# Fitting a nanobody to a Planktothrix nuclease

The surface this nanobody covers is mostly helix, mixing hydrophobic and charged side chains, with loops alongside that expose backbone groups for hydrogen bonding. It belongs to a putative SNase-like nuclease from Planktothrix.

Target sequence: MGVFYLIKMQKLILTPNFIIDGDTFIAEYNGAATKFRARWIDAPEIQKLGKISTETDLNQWKWGELSRRYLDHLIQGKQLTVIIHETDPYNRILSDWYLGRSNLQLQLLRVGLAVAFLEPRIVYESRNLTKLDIILATRILQHQYYAIQSQKGVWSDAQFMIPSEYRKMI

Starting nanobody: QVQLQESGGGLVQAGGSLRLSCAASAATLDDYVMGWYRQAPGKERAAAAAAFTSTRTGAADSVKGRFTISRDNAKNTVYLQMNSLKPEDTAVYYCAATSVFDAGRKYWGQGTQVTVSS

Predicted starting complex, target first:
């Protein structure tokens, strides 16, 4: 889809039912099990069964499981404030996640269990982004910078391949 | 601080089998992703197998079908069953624990030598 829908910010109160990976959970929404995807971050990939696994796959899947379990520990069974934005082509709701006043995307970035994933559309849609959106995008980069400089999580691992590059390889 | 001690290495002829053990102390395995790594002469340390959860494991392509990782949480021990060994499997094998809650901090054992002769 080459056209993004205009977003009406909507705040939801959700309790995650199942944590798929470090950037996606399932919760009931409008009577259906619905996937929620954290906006502007990318978690390491979890294990995919079937094909030949390389050393790079094993390393990615290790970080994916660590990220998933960290998120699960933080939010499983707890009420989140979720700000929804749009549905992506994979039928996931792109959203910002809050536990109380704490933004979970920033927390995952700060411990190095997700990486910043700011798509080119943030440039093209800057007129449609609120001041708060721009502040969040700025903090995403700042928290990732902290994690890199402090060698947190994936940034302590010279063999780690960022998830977007990993996906191109497989 | 988890401490890891590998055992079970040694000299074995090609086609043979070995079972490596990694005993953990000072902490339980429940909060770690466990793995076996190996370092062949002149090469960098590389992952051979990992236990991502109690039921999800994986092995590197070069050893898939021959090496199996398992864990016994009651004994606080991780195993690597190595079958159909080849001379290219000759390496120092290291057990590693990566902490779920300590920002992915990794702890290493001291290693155990496996030598596979023709």
């Amino acid at each position: 889809m080459g056209v993004f829908y205009l977003i009406k910010m909507q705040k939801l109160i959700l309790t995650p039912n199942f944590i798929i990976d470090g950037d996606t959970f399932i919760a009931e929404y409008n009577g259906a099990a619905t996937k929620f995807r954290a906006r502007w971050i990318d978690a390491p990939e979890i294990q995919k069964l079937g094909k030949i696994s390389t050393e790079t796959d094993l390393n990615q899947w290790k970080w994916g499981e660590l990220s998933r379990r960290y998120l699960d520990h933080l939010i499983q069974g707890k009420q989140l404030t979720v700000i929804i934005h749009e549905t992506d082509p994979y039928n996931r709701i792109l959203s910002d996640w809050y536990l109380g006043r704490s933004n979970l995307q920033l927390q995952l970035l700060r411990v190095g269990l997700a990486v910043a994933f700011l798509e080119p559309r943030i440039v093209y849609e800057s007129r449609n982004l609120t001041k708060l959106d721009i502040i969040l995008a700025t903090r995403i980069l700042q928290h990732q910078y902290y994690a890199i400089q402090s060698q947190k999580g994936v940034w302590s691992d010279a063999q780690f391949m960022i998830p977007s590059e990993y996906r191109k390889m497989i | 601080q988890v401490q890891l001690q590998e055992s079970g290495g040694g000299l074995v002829q090609a086609g043979g089998s070995l079972r490596l053990s990694c005993a953990a102390s000072a902490a339980t395995l429940d909060d770690y992703v466990m793995g076996w790594y190996r370092q062949a002469p002149g090469k960098e340390r590389a992952a051979a197998a990992a236990a991502f959860t109690s039921t999800r494991t994986g092995a590197a392509d070069s050893v898939k079908g021959r090496f199996t990782i398992s864990r016994d949480n009651a004994k606080n021990t991780v195993y690597l069953q190595m079958n159909s060994l080849k001379p290219e499997d000759t390496a120092v094998y290291y057990c590693a624990a990566t902490s779920v809650f300590d920002a992915g901090r990794k702890y290493w054992g001291q290693g155990t030598q496996v030598t596979v002769s023709s």

Nothing here is measured: the structures are predicted, and each effect on binding is a computed judgment of the interface. Numbering runs sequentially along each chain, without an antibody scheme.

At the start, the binder's CDR2 loop lays Phe52 against the target helix around Trp61. CDR1 meets target Leu66 and Arg69, while CDR3 reaches target His73 and Gly153. Each step makes a swap or two in the best design so far, called the parent.

## CDR2 against the helix

Step 1. Swap Thr57 to Ser and Gly58 to Asn, and the binder ends up weaker in the prediction. Position 57 keeps its backbone hydrogen bond to target Gln47, and Asn58 gains contact with target Ser53 and Trp61. Binder Arg56, however, loses a hydrogen bond to target Gln47. A polar amide may sit poorly beside the tryptophan, though either swap could be responsible.

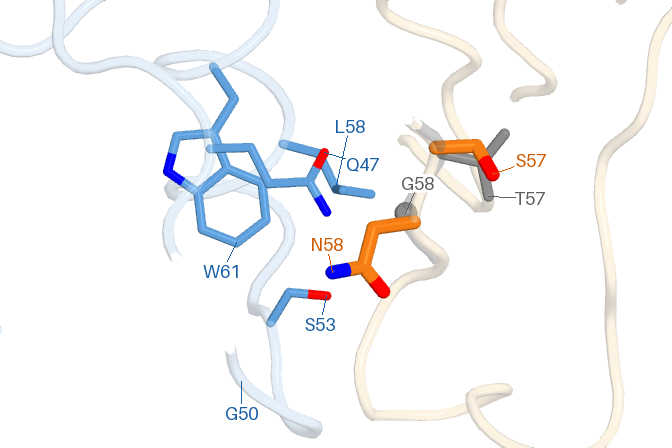
Thr57 to Ser and Gly58 to Asn near target Gln47, Ser53 and Trp61, with old side chains gray, new ones orange and target residues blue. Each close-up shows one of several predicted models, with close polar atoms joined by dashes; the discussion ignores those that don't recur across predictions.

Step 2. The Phe52 to Ser variant is expected to lose a great deal of affinity. The phenyl ring rests against target Gln47, Leu58, Trp61, Lys62 and Glu65. With serine, the binder cannot be placed reliably, presumably because so short a side chain leaves that patch uncovered.

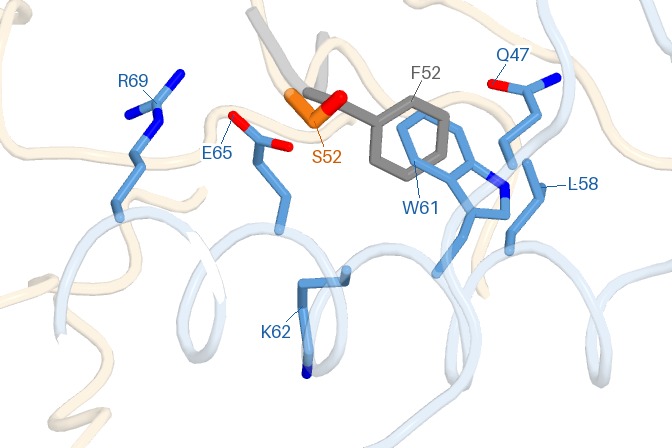
Phe52 to Ser, facing target Gln47, Leu58, Trp61, Lys62 and Glu65.

Step 3. The variant with Phe52 to Tyr and Gly58 to Ala is a keeper, predicted to bind better. Tyr52 retains most of the ring contacts and adds a hydrogen bond to the backbone of target Leu58, while its own backbone bonds to target Arg69. Ala58 sets a methyl against target Leu58 and Trp61, where glycine offered little.

These gains seem to outweigh lost contacts at binder Thr53, Arg56 and Ala59, although neither swap can take sole credit. Both enter the new parent.

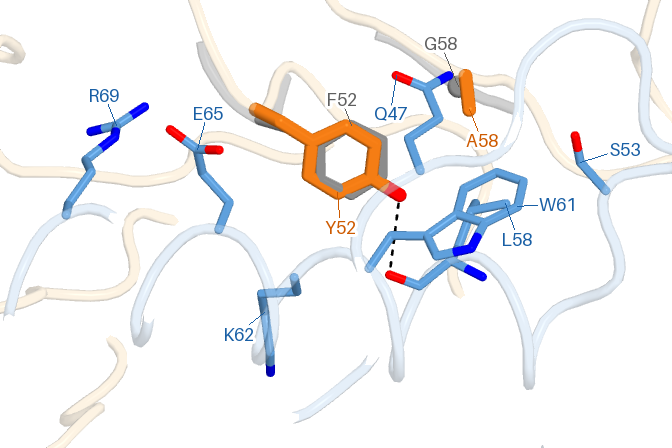
Phe52 to Tyr and Gly58 to Ala, with target Leu58, Trp61 and Arg69.

Step 4. The Arg56 to Asn variant, set against the parent, is modelled as a weaker binder. Both side chains only graze target Gln47, so the contacts do not explain the loss. Arginine stays.

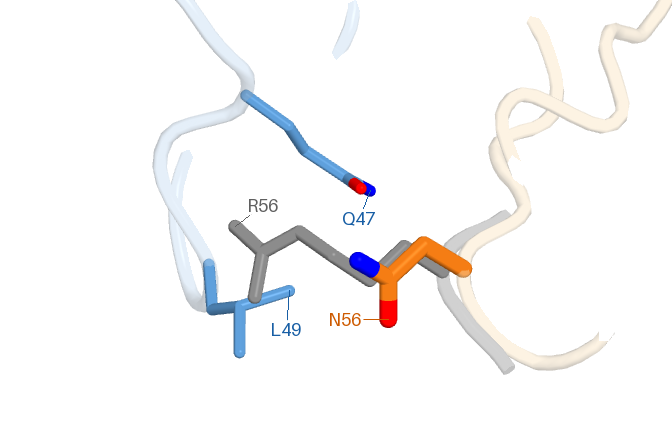
Arg56 to Asn beside target Gln47 and Leu49.

## CDR1, CDR3 and the flanks of CDR2

Step 5. Asp30 to Ser with Gly104 to Asn is classed as affinity-enhancing by the prediction. Position 30 bonds to target Arg69 through its backbone either way. The visible change is in CDR3: where Gly104 merely brushed target Trp63, Asn104 hydrogen-bonds to the backbone of target Gln151 and Gly153 and leans on Lys152.

Nearby, binder Ala103 trades its bond to target Gly153 for contact with Trp63, and binder Lys106 now meets target Trp63 and bonds to Ser156. The amide plausibly anchors the loop, but it is not tested alone. Both swaps carry forward.

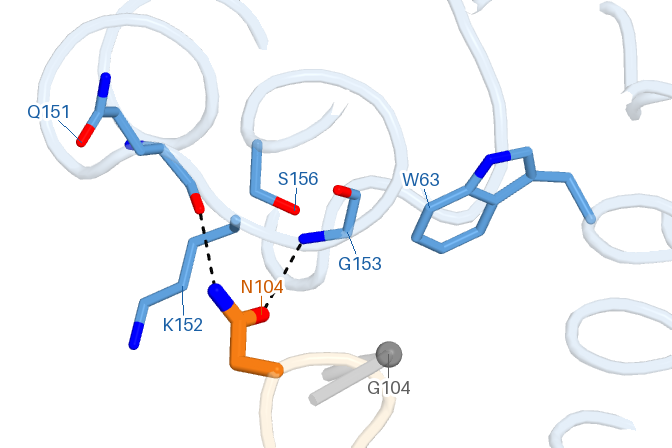
Gly104 to Asn among target Trp63, Gln151, Lys152, Gly153 and Ser156.

Step 6. My read on Thr53 to Lys with Ala58 to Ile is a large predicted loss in affinity. In the parent, Thr53 skims target Glu65, Arg68 and Arg69, and Ala58 fits against target Leu58 and Trp61. The variant yields no trustworthy complex. The arginines might repel lysine, or isoleucine might overfill the space the methyl occupies.

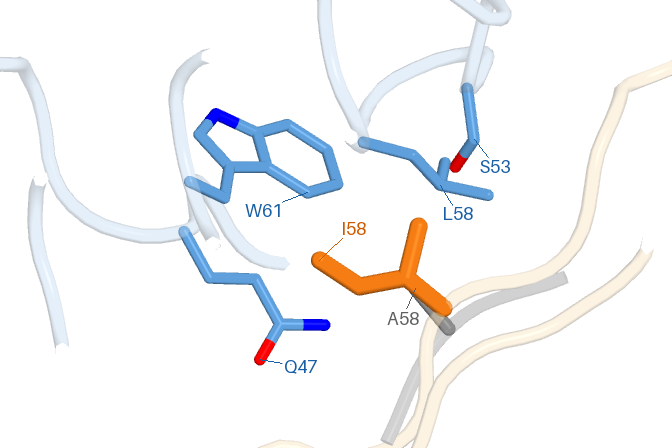
Ala58 to Ile, laid onto the parent's pose beside target Leu58 and Trp61.

Step 7. Swap Ser30 to Leu and Asn104 to Val, and the modelled binder ends up far weaker. Leu30 loses the backbone bond to target Arg69. Valine's side chain cannot reproduce the amide's bonds to target Gln151 and Gly153, and binder Lys106 lets go of target Trp63 and Ser156. Both loops suffer, so the blame may be shared.

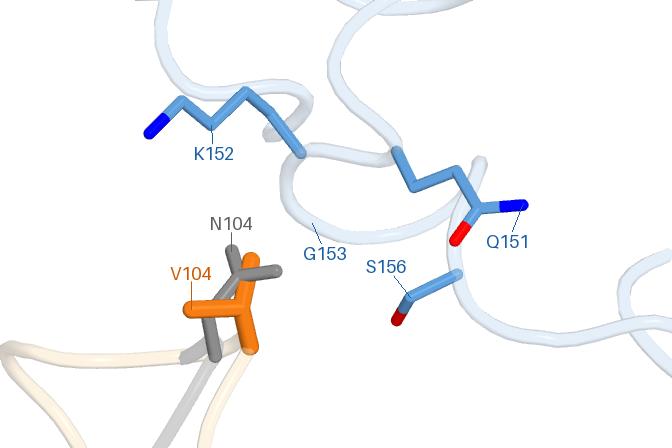
Asn104 to Val next to target Gln151, Lys152 and Gly153.

Step 8. The variant with Thr57 to Tyr and Asn104 to Glu is expected to lose affinity. Tyr57 preserves the backbone bond to target Gln47. Glu104 forms a salt bridge with target Lys152 and still bonds to Gly153, but the link to Gln151 goes, as does binder Lys106's hold on target Trp63 and Ser156. A charge pair may be poor compensation for that network, though the tyrosine could also contribute.

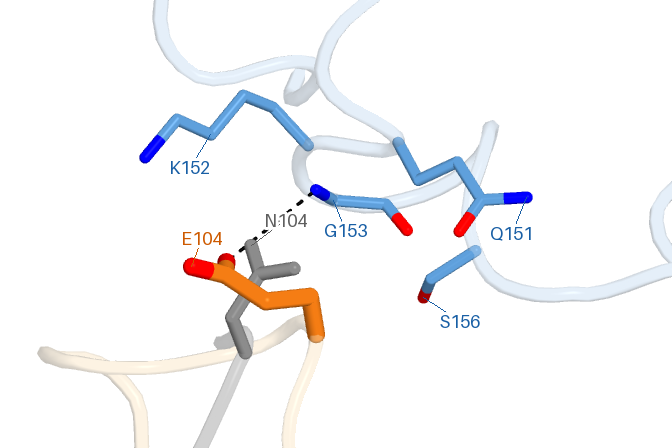
Asn104 to Glu with target Gln151, Lys152, Gly153 and Ser156.

## Along the helix and its neighboring loops

Step 9. The variant with Tyr32 to Lys and Val33 to Ala is one to drop, predicted to bind much worse. Val33 spans target Lys62, Glu65 and Leu66, whereas alanine reaches only Leu66. Position 32 hardly meets target Arg69 in either form, but lysine brings a like charge into its vicinity. Lost packing and repulsion are both plausible causes.

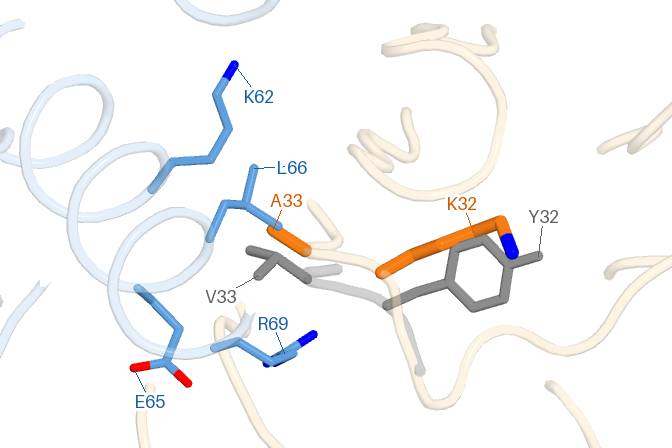
Tyr32 to Lys and Val33 to Ala opposite target Lys62, Glu65, Leu66 and Arg69.

Step 10. Set against the parent, Tyr52 to Ile with Phe101 to Met gives a weaker computed binder. Ile52 still touches target Gln47, Trp61 and Glu65, but gives up Lys62 and the hydrogen bonds to Leu58 and Arg69. Binder Ala58 also slips off target Leu58. Met101 rests on target His73 as phenylalanine did, making position 52 the likelier cause.

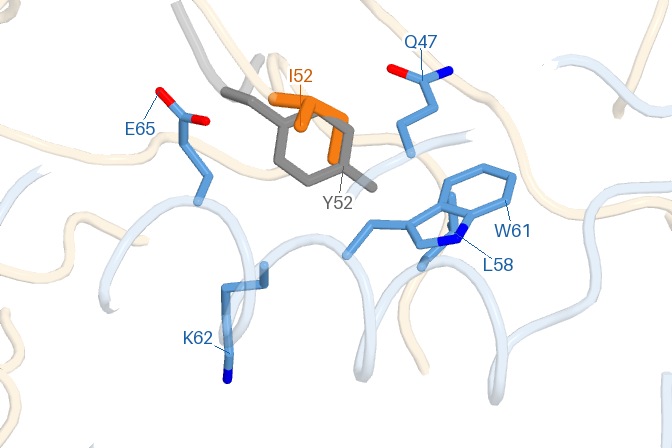
Tyr52 to Ile amid target Gln47, Leu58, Trp61, Lys62 and Glu65.

Step 11. The prediction classes Phe101 to Met with Asn104 to His as affinity-reducing. Met101 again keeps contact with target His73. His104 lies against target Lys152 without bonding to the neighboring backbone, and binder Lys106 again loses target Trp63 and Ser156. Histidine can form hydrogen bonds, so its ring may simply present them at an unsuitable angle.

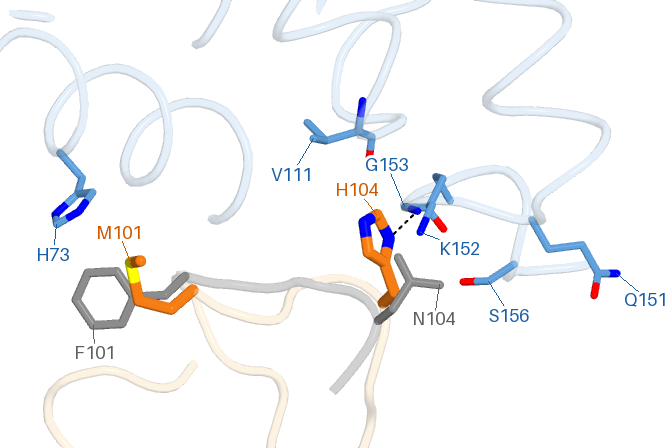
Phe101 to Met and Asn104 to His, with target His73, Gln151, Lys152 and Gly153.

## Around target Glu65, Arg68 and Arg69

Step 12. My read on Arg56 to Asn, now in the current parent, is probably no real difference in predicted affinity. Here Arg56 makes a salt bridge with target Glu65 but also sits near the positive target Arg68. Asparagine, just grazing target Gln47, removes both attraction and repulsion, which may cancel. The parent is unchanged, and the contrast with step 4 suggests that a swap's effect depends on its background.

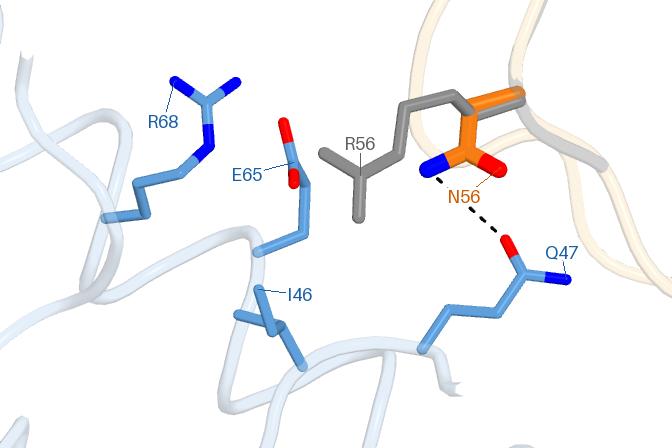
Arg56 to Asn near target Gln47, Glu65 and Arg68.

Step 13. Swap Tyr52 to Thr and the binder ends up much weaker in the prediction. Threonine holds no consistent contact with the helix patch that tyrosine covered. Binder Ala58 also parts from target Leu58, and binder Asp61 from target Ile52, suggesting that the ring helps seat this whole stretch.

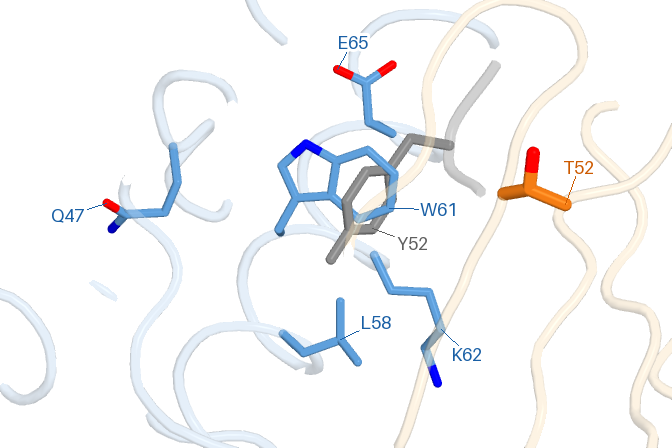
Tyr52 to Thr facing target Leu58, Trp61, Lys62 and Glu65.

Step 14. The Ser30 to Glu variant is expected to keep about the parent's affinity. The bond to target Arg69 survives, as suits a backbone interaction, and no salt bridge appears. Elsewhere, binder Thr53 gains contact with target Glu65 while binder Lys64 loses its bond to target Lys51. Serine stays.

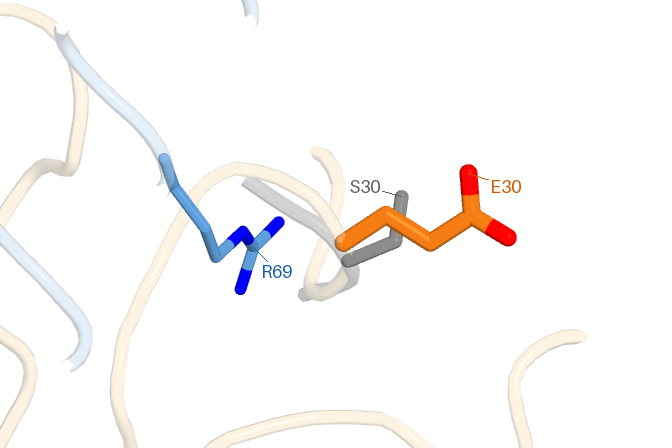
Ser30 to Glu beside target Arg69.

Step 15. The Tyr32 to Arg variant is a discard, computed to bind far worse. Tyrosine only brushes target Arg69, yet with arginine no dependable binding arrangement emerges. As with lysine in step 9, positive charge may be unwelcome here, or the ring may support CDR1's shape. The sparse contacts cannot settle which.

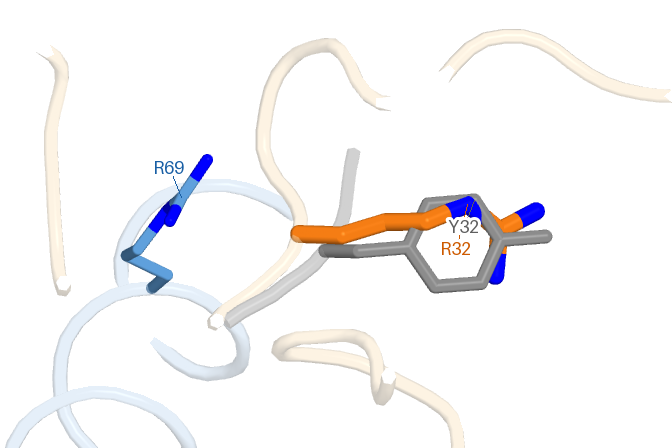
Tyr32 to Arg, overlaid on the parent's pose near target Arg69.

Step 16. The Thr53 to Ser variant, set against the parent, is a stronger predicted binder. Threonine skims target Glu65, Arg68 and Arg69, while serine grazes only Arg69 and adds no bond. Binder Arg56 is no longer close to target Arg68 but keeps its salt bridge to Glu65, so trimming a methyl may ease repulsion indirectly. Ser53 joins the parent.

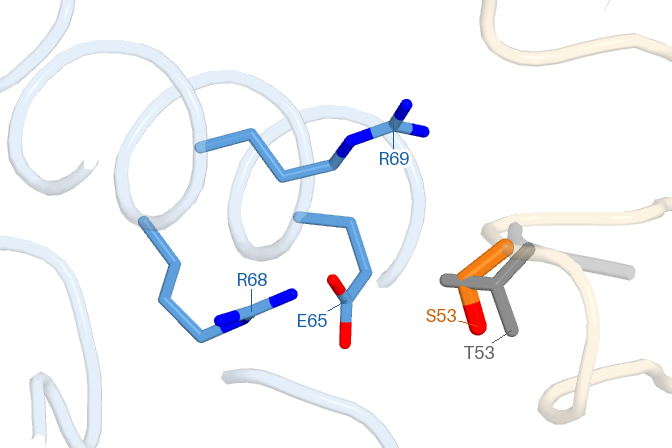
Thr53 to Ser alongside target Glu65, Arg68 and Arg69.

## CDR2 beside target Gln47 and Trp61

Step 17. Arg56 to Leu with Ala58 to Leu is classed as strongly affinity-reducing in the prediction. Leu56 forfeits the salt bridge to target Glu65. The binder's new Leu58 touches target Gln47, Leu58 and Trp61, yet binder Tyr52 loses its packing against target Gln47 and binder Thr57 its bond there. Binder Lys64's bond to target Lys51 also goes. Extra bulk may displace these neighbors, though the missing charge could matter too.

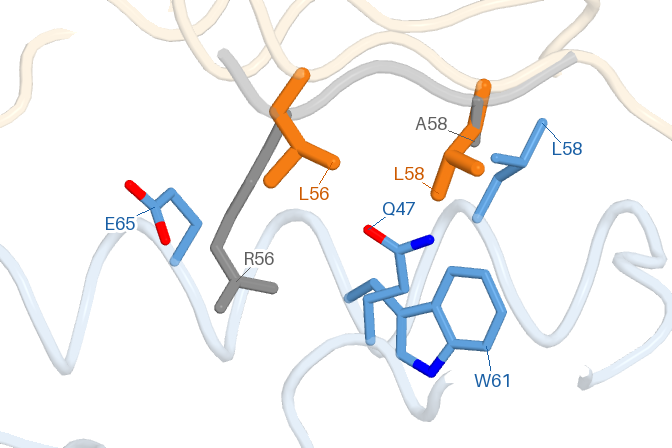
Arg56 to Leu and Ala58 to Leu with target Gln47, Leu58, Trp61 and Glu65.

Step 18. My read on Tyr52 to Arg is a steep fall in predicted affinity. The variant finds no convincing position on the target. Arginine probably cannot replace the ring's fit against target Trp61, and it brings positive charge toward target Lys62, even with Glu65 nearby.

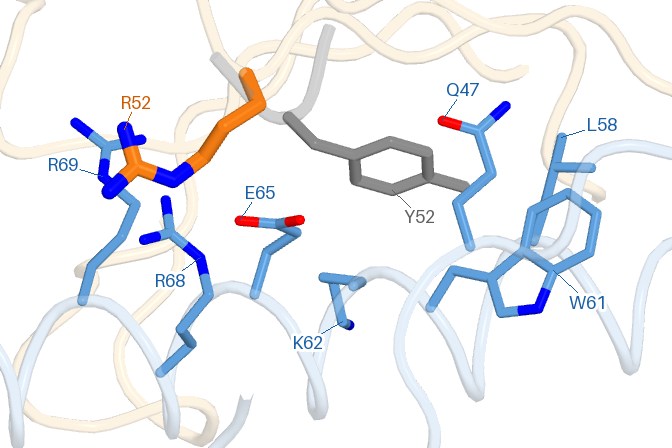
Tyr52 to Arg, placed on the parent's pose among target Trp61, Lys62, Glu65 and Arg69.

## What this surface wants

The best design is the one from step 16, predicted to bind far better than the start and with a confidently modelled interface. It carries Asp30 to Ser, Phe52 to Tyr, Thr53 to Ser, Gly58 to Ala and Gly104 to Asn.

Final nanobody: QVQLQESGGGLVQAGGSLRLSCAASAATLSDYVMGWYRQAPGKERAAAAAAYSSTRTAAADSVKGRFTISRDNAKNTVYLQMNSLKPEDTAVYYCAATSVFDANRKYWGQGTQVTVSS

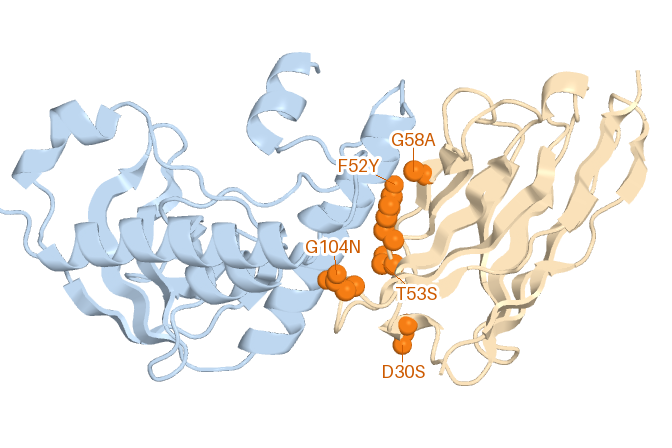
The final complex, with the target pale blue, the binder pale orange and side chains that differ from the start as orange spheres.

The predictions favor an aromatic ring at binder position 52, with tyrosine both covering the helix around target Trp61 and bonding to its backbone. They favor small neighbors, serine at binder 53 and alanine at 58. At binder 104, the preferred designs have asparagine, which bonds to the target's Gln151 to Gly153 loop while binder Lys106 engages target Trp63 and Ser156. Binder Tyr32 and Val33 are worth retaining, though the evidence for 33, 58 and 104 comes from paired swaps. Binder position 30 accepts serine or glutamate, and the value of Arg56 depends on its surroundings.

On the binder, the predictions argue against non-aromatic residues at 52, positive charge at 32 and possibly 53, side chains larger than alanine at 58, and trading the amide at 104 for a salt bridge or packing alone.